A binder for this site on the peptide methionine sulfoxide reductase MsrA of Bowdeniella has to grip a surface made mostly of loops. Aromatic rings lie among charged side chains, amides and exposed backbone, and any polar group the binder covers needs a partner to replace the water it loses.

The target sequence is: MLSYDHAMSNSPASQESIGLALGCFWGAQKLLDSLDGVSETTVGYMGGDASHPSYRQVCSGSTGHAETVWVTYDPEQIDVADILKVFLENHDPTQGDRQGNDVGSQYRSVVFPTTTEQAATARQLIADYEPRLAEAGYGPITTTVEEPGAHEYWLAEEEHQHYLKKNPFGYCPVHATGVTCG

The starting design, a 72-residue minibinder that meets the target with two helices, is: NREEIIEKMREMLENYEERMEMIEENMEELEARGLDTPADERMYAQSQAEYAELETRHSIVQRLLLYLLAHQ

Co-folded model of the target and the binder:
């Protein structure tokens, strides 16, 4: 291993990333960016086959991409399990190709792990959460957990990054289920 | 500047109005299906809450816009 600062920096070497799709990414980014131990978030497009997609193309529903938050975190400050609990609790993961009033496959619930450990954790949390949701009157969880490395993440246009911070009157609510993961 | 702020407020009001219309249409579809499932009832209640929030935001931004226009 090279020991110069770039290769050995505390930031890149010590951090992990995960992609999370939970509906409109403006509110999703505000939510996930607020977590202690999350050092950076971006918004983008992931899960489809189109390269270099634009926001308008993704909004057509034809690209197969989901609106996604790319979350970078320090695993010594926050466990991925805690990030995934926030993800599951703060949207309806049972709705298929929509999230609330946002209809289309671009608003579907997806976990895009970067490691097999993240994938295993997501699958276990979903398995544990599903009976809790069923008890509260929800249907089956439709969230997919993709394989690590199966998809390319495409950064969205700059105007979408941290949109609600730049536009405090912007409207993109995040709706909790009211059901905890435990 | 003041003119940029006014234009942004007009755009926000239009965006709120468009989303309110979409929510009304979605609620009409849920009503037409009969609100027979817990999922339909939850979606309807969420839609009512969103609509009320948008009405509040619209009212606030509209009053601020009228204030700015009156003090040219």
């Amino acid at each position: 291993m090279l020991s110069y600062d770039h290769a050995m920096s505390n930031s890149p070497a010590s951090q992990e990333s995960i992609g999370l799709a939970l509906g409109c990414f403006w509110g999703a980014q505000k939510l996930l960016d607020s977590l202690d131990g999350v050092s950076e978030t971006t918004v983008g497009y992931m899960g489809g086959d189109a390269s270099h997609p634009s926001y308008r193309q993704v909004c057509s529903g034809s690209t197969g991409h989901a609106e996604t938050v790319w979350v970078t975190y320090d695993p010594e400050q926050i466990d991925v399990a805690d990030i995934l609990k926030v993800f599951l609790e703060n949207h309806d993961p049972t709705q298929g190709d929509r999230q609330g009033n946002d209809v289309g496959s671009q608003y579907r619930s997806v976990v895009f792990p970067t490691t097999t450990e993240q994938a295993a954790t997501a699958r276990q949390l979903i398995a544990d959460y599903e009976p809790r949701l069923a008890e509260a009157g929800y249907g089956p969880i439709t969230t997919t957990v993709e394989e690590p490395g199966a998809h390319e993440y495409w950064l969205a246009e700059e105007e979408h990054q941290h949109y609600l911070k730049k536009n405090p009157f912007g409207y993109c609510p995040v709706h909790a289920t009211g059901v905890t993961c435990g | 500047n003041r003119e940029e702020i006014i234009e942004k407020m007009r755009e926000m009001l239009e965006n709120y109005e468009e989303r309110m219309e979409m929510i009304e249409e979605n609620m009409e579809e849920l009503e037409a299906r009969g609100l027979d499932t817990p999922a339909d009832e939850r979606m309807y209640a969420q839609s009512q809450a969103e609509y009320a929030e948008l009405e509040t935001r619209h009212s606030i931004v509209q009053r601020l816009l009228l204030y700015l226009l009156a003090h040219q």

All structures and effects on binding described here come from computational prediction, not from experiment.

## Round 1: R42H

The change R42H, in helix 2, is expected to hurt badly. The binder's Arg42 lies against target Tyr138 and hydrogen-bonds to the backbone of Gly137. Histidine may be too short to do the same, although the variant cannot be placed reliably enough to tell.

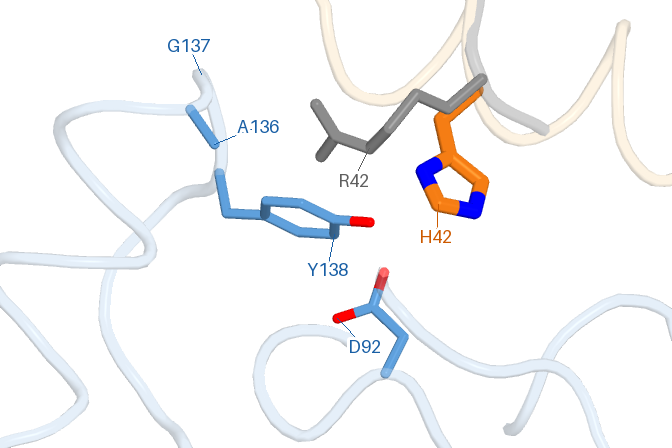
R42H overlaid on the earlier pose near target Gly137 and Tyr138, with the old side chain gray, the new one orange and target residues blue. Dashes in these pictures mark polar contacts in a single prediction; the text counts only contacts that most of the models share.

## Round 2: M22K

With M22K in helix 1, predicted affinity falls steeply. The binder's Met22 rests against target Asn101, whereas the lysine variant has no dependable binding geometry. Partly burying a charge in place of a neutral side chain is a plausible cost.

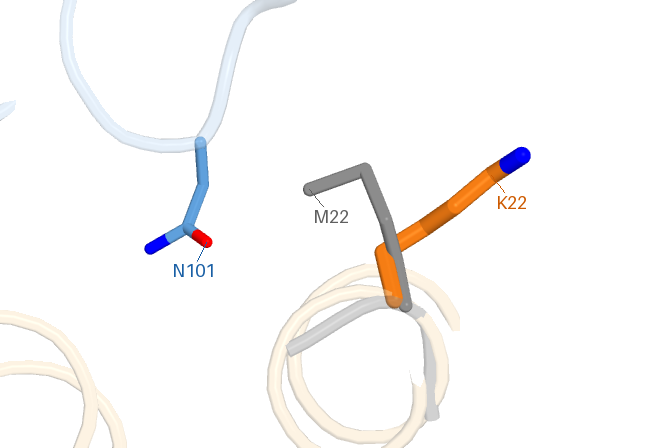
M22K overlaid on the earlier pose beside target Asn101.

## Round 3: Q46T and E50V

When Q46T and E50V enter helix 2 together, the modelled interface deteriorates severely. Both original residues touch target His175, and Glu50 hydrogen-bonds to target Asn101, Tyr171 and His175. Valine cannot form these bonds, and β-branched residues suit helices poorly, but the variant's placement is uncertain and neither change can be blamed alone.

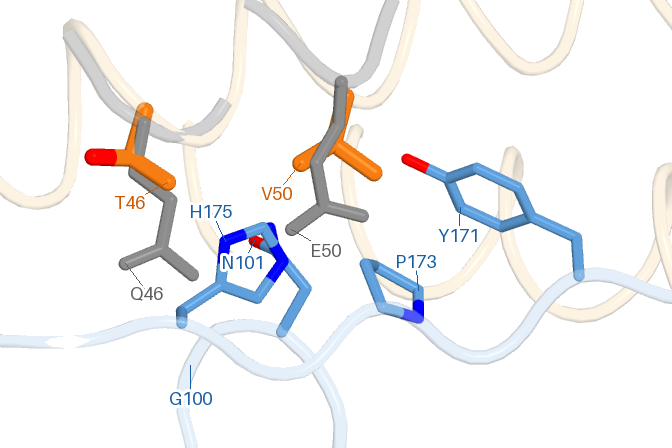
E50V and Q46T near target Asn101, Tyr171, Pro173 and His175.

## Round 4: N15M

Predicted affinity rises with N15M in helix 1, and this variant becomes the running best. The binder's Asn15 has no steady partner, while Met15 reaches target Trp26. Binder Met12 and Val61 also gain contacts with target Gly170 and Phe169, respectively, as Glu53 leaves target Tyr171. Either nonpolar packing or methionine's greater helix preference could be responsible.

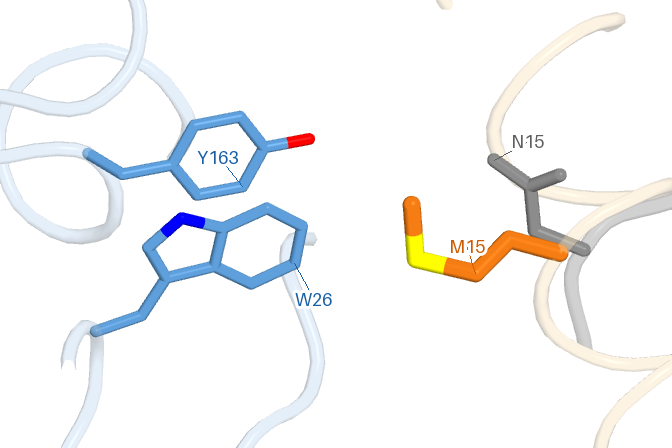
N15M beside target Trp26 and Tyr163.

## Round 5: R19W

R19W, in helix 1, is expected to hurt. The binder's Arg19 forms a salt bridge with target Asp102 and leans on Tyr171, but tryptophan finds no lasting contact. Extra aromatic surface apparently cannot replace the charge pairing.

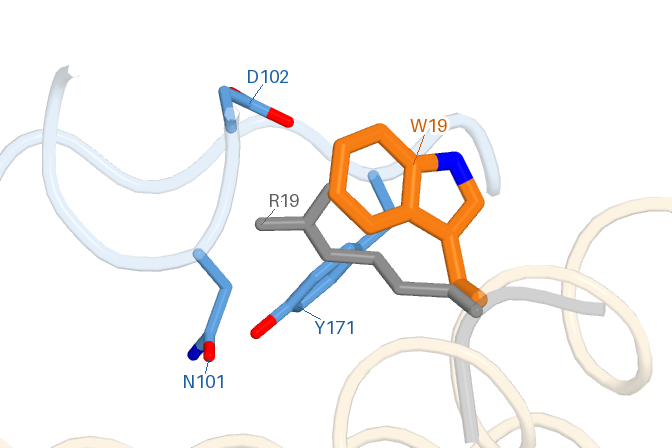
R19W near target Asn101, Asp102 and Tyr171.

## Round 6: M12F and M43R

With M12F in helix 1 and M43R in helix 2, the modelled interface improves, and both are carried forward. Phe12 keeps methionine's contacts with target Phe169 and Gly170 and adds Asn167. Arg43 exchanges packing against target Gly100 for a salt bridge to Asp92 and a hydrogen bond to Thr94.

Nearby, binder Pro38, Ala39 and Gln46 gain contacts, while Arg42 loses its bond to target Gly137. A broader ring and a complementary charge are both reasonable sources of the gain, and this round cannot separate them.

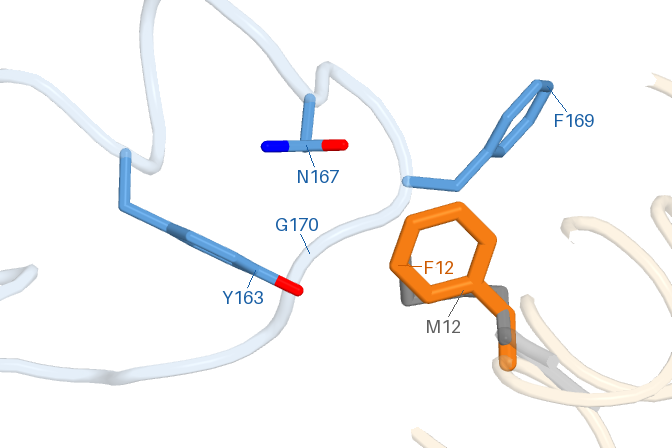
M12F among target Tyr163, Asn167, Phe169 and Gly170.

## Round 7: A39V

A39V, early in helix 2, leaves predicted affinity about level and is not kept. Valine retains alanine's contact with target Tyr138 and adds Gly137, which binder Pro38 gives up. The packing seems largely to be redistributed.

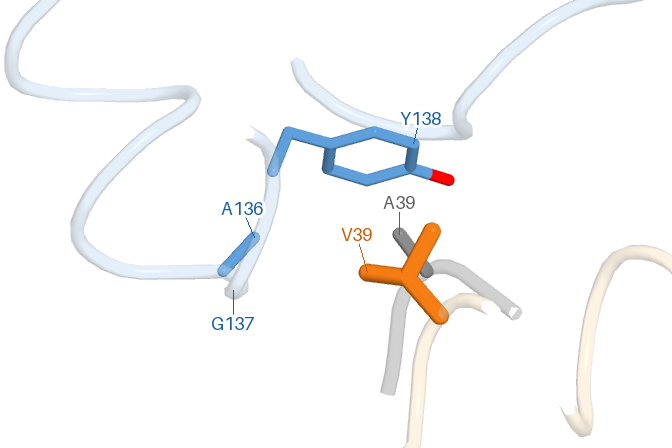
A39V beside target Ala136, Gly137 and Tyr138.

## Round 8: L64K

L64K, late in helix 2, is expected to make little difference, so the running best stands. Leucine only grazes target Phe169, and lysine lies more fully against it. This peripheral position probably lets the charged tip stay in water.

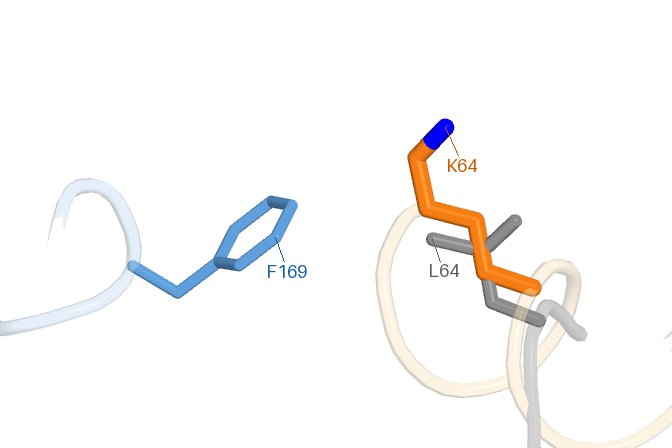
L64K next to target Phe169.

## Round 9: Y16L and I23F

Combining Y16L and I23F in helix 1 makes predicted affinity fall sharply. In the running best, Tyr16 hydrogen-bonds to the backbone of target Phe169, and Ile23 touches target Asn101. Leucine lacks the hydroxyl and phenylalanine may crowd Asn101, but with paired changes and no trustworthy model of the complex, the cause remains open.

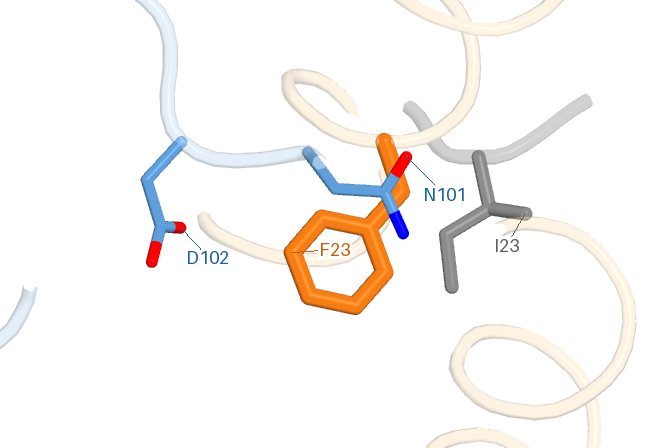
I23F near target Asn101 and Asp102.

## Round 10: M15A

The modelled interface fares about the same with M15A, and Met15 stays. Alanine loses the contact with target Trp26, so that packing appears dispensable here. The gain in round 4 may owe more to removing asparagine, since methionine and alanine both favor helices.

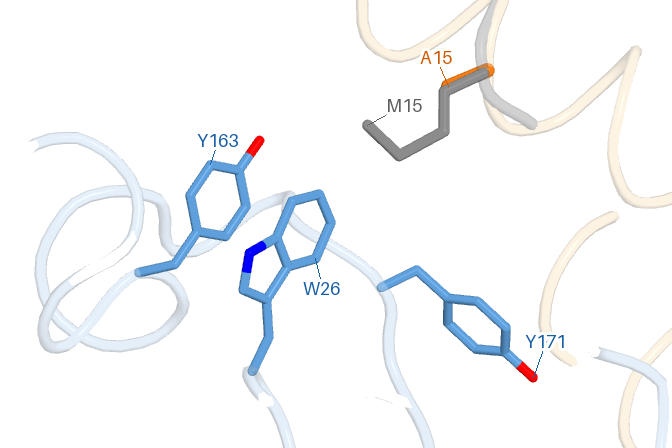
M15A with target Trp26, Tyr163 and Tyr171.

## Round 11: P38S

Predicted affinity holds steady with P38S, near the start of helix 2, and the change is set aside. Proline sits against target Gly137, whereas serine just brushes Ala136 and Gly137. Binder Glu50 regains a hydrogen bond to target Tyr171, which may offset any loss.

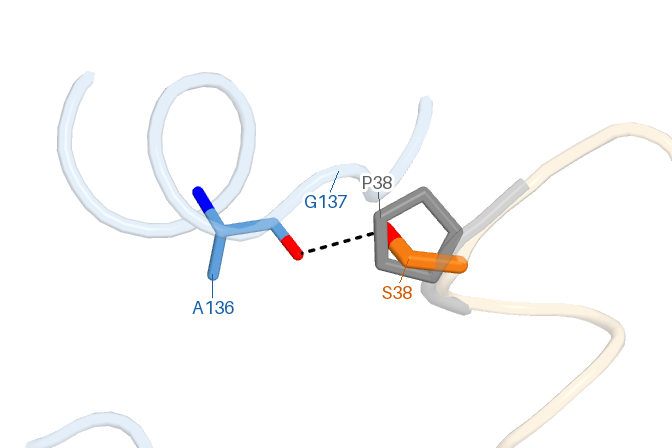
P38S beside target Ala136 and Gly137.

## Round 12: F12M and R42F

Together, the reversion F12M and the change R42F are expected to hurt. Met12 keeps target Phe169 but loses Asn167 and Gly170. Arg42 by now hydrogen-bonds to the backbone of target Thr177, and phenylalanine preserves only the packing against that residue. Either loss could account for the result.

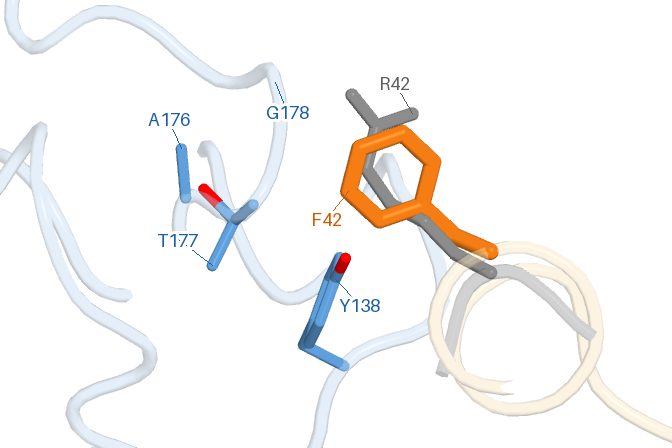
R42F near target Tyr138, Ala176, Thr177 and Gly178.

## Round 13: F12R

With F12R alone, the modelled interface deteriorates greatly. Arginine still touches target Phe169 and gains a hydrogen bond to Tyr163, but gives up Asn167 and Gly170. Binder Asn26 also loses its bond to the backbone of target Asn101. The patch around target Phe169 seems to prefer a nonpolar partner to a charged one.

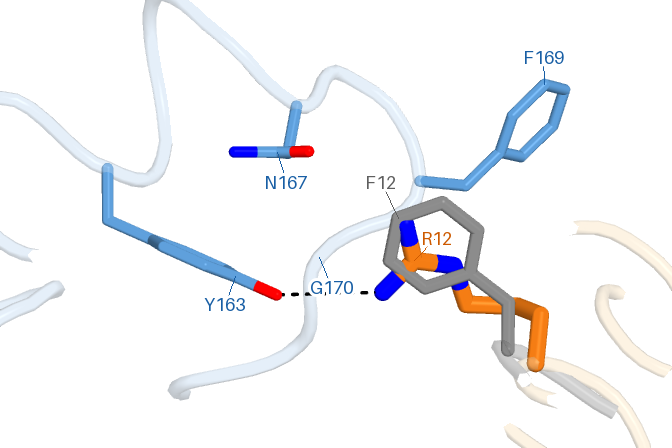
F12R among target Tyr163, Asn167, Phe169 and Gly170.

## Round 14: V61F

V61F, in helix 2, is expected neither to help nor to hurt and is not adopted. Both side chains contact target Phe169, while around target Tyr171 binder Met15 and Glu50 gain interactions and Arg57 loses one. The larger ring offers no evident net advantage.

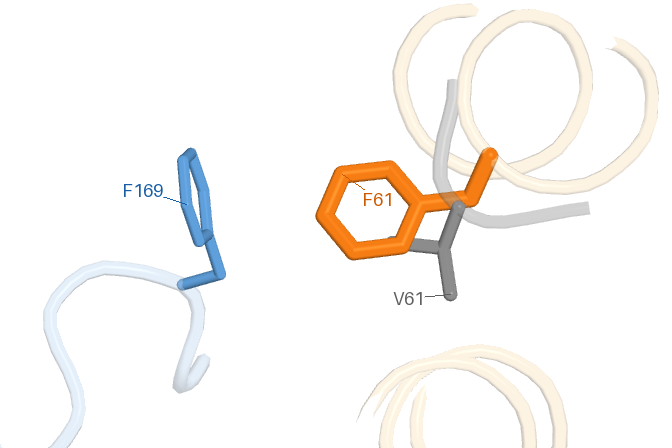
V61F next to target Phe169.

## Round 15: A39L

A39L leaves predicted affinity essentially unchanged, and alanine remains. Leucine touches target Tyr138 as alanine does, while binder Arg43 gains a contact and Pro38 and Gln46 lose contacts. As with valine, added bulk seems tolerated but unrewarded.

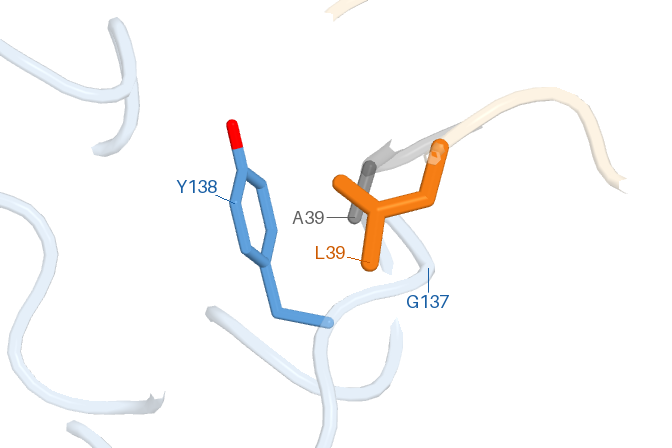
A39L beside target Gly137 and Tyr138.

## Round 16: N26Y

N26Y, in helix 1, is expected to help, and it joins the running best. The binder's Asn26 hydrogen-bonds to the side chain and backbone of target Asn101. Tyrosine instead lies across target Arg98, Gly100 and Asn101 and hydrogen-bonds to Gln95. Its ring and hydroxyl cover more of this loop, which plausibly outweighs the lost bonds to Asn101, including that from binder Glu50.

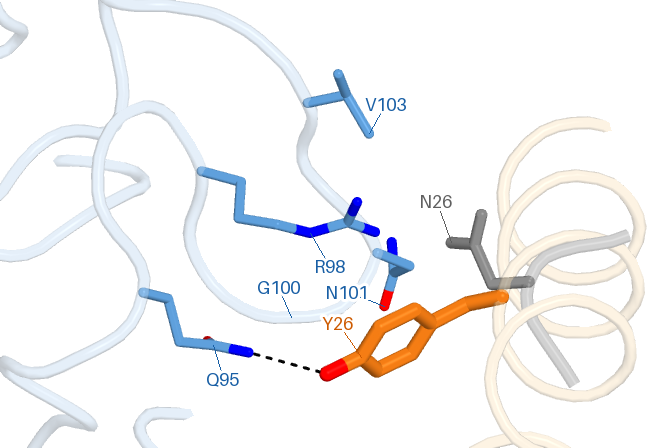
N26Y with target Gln95, Arg98, Gly100 and Asn101.

## The resulting design

The overall best design carries M12F, N15M, N26Y and M43R. Its interface is modelled with confidence, and its predicted affinity is far above that of the start.

Its sequence is: NREEIIEKMREFLEMYEERMEMIEEYMEELEARGLDTPADERRYAQSQAEYAELETRHSIVQRLLLYLLAHQ

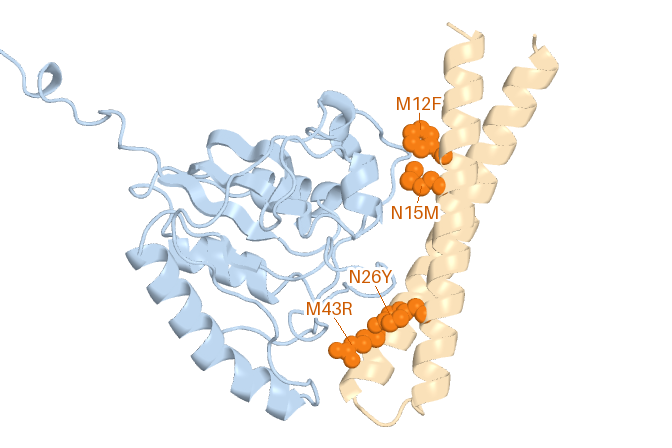
The final complex, with the target pale blue, the binder pale orange and the changed side chains as orange spheres.

## What the target asks of a binder

On binder helix 1, the predictions favor aromatic rings laid over the target's loops: phenylalanine at position 12 against Asn167, Phe169 and Gly170, and tyrosine at 26 across Arg98, Gly100 and Asn101. They also favor arginines facing the target's acids, at 19 for Asp102 and at 43 for Asp92, although Arg43 is never tested alone.

The favored design keeps binder Tyr16 and Arg42 as donors to the target's backbone, Glu50 as a polar partner for target Tyr171 and His175, and nonpolar Met22 and Ile23 against target Asn101. Support for Tyr16, Ile23 and Glu50 comes from paired changes. Binder position 15 appears to suit a helix-forming residue, while 38, 39, 61 and 64 accept the substitutions tried without benefit.

The predictions argue against positive charge at binder positions 12 and 22, and against replacing Arg19 or Arg42 with a ring that lacks arginine's reach and charge.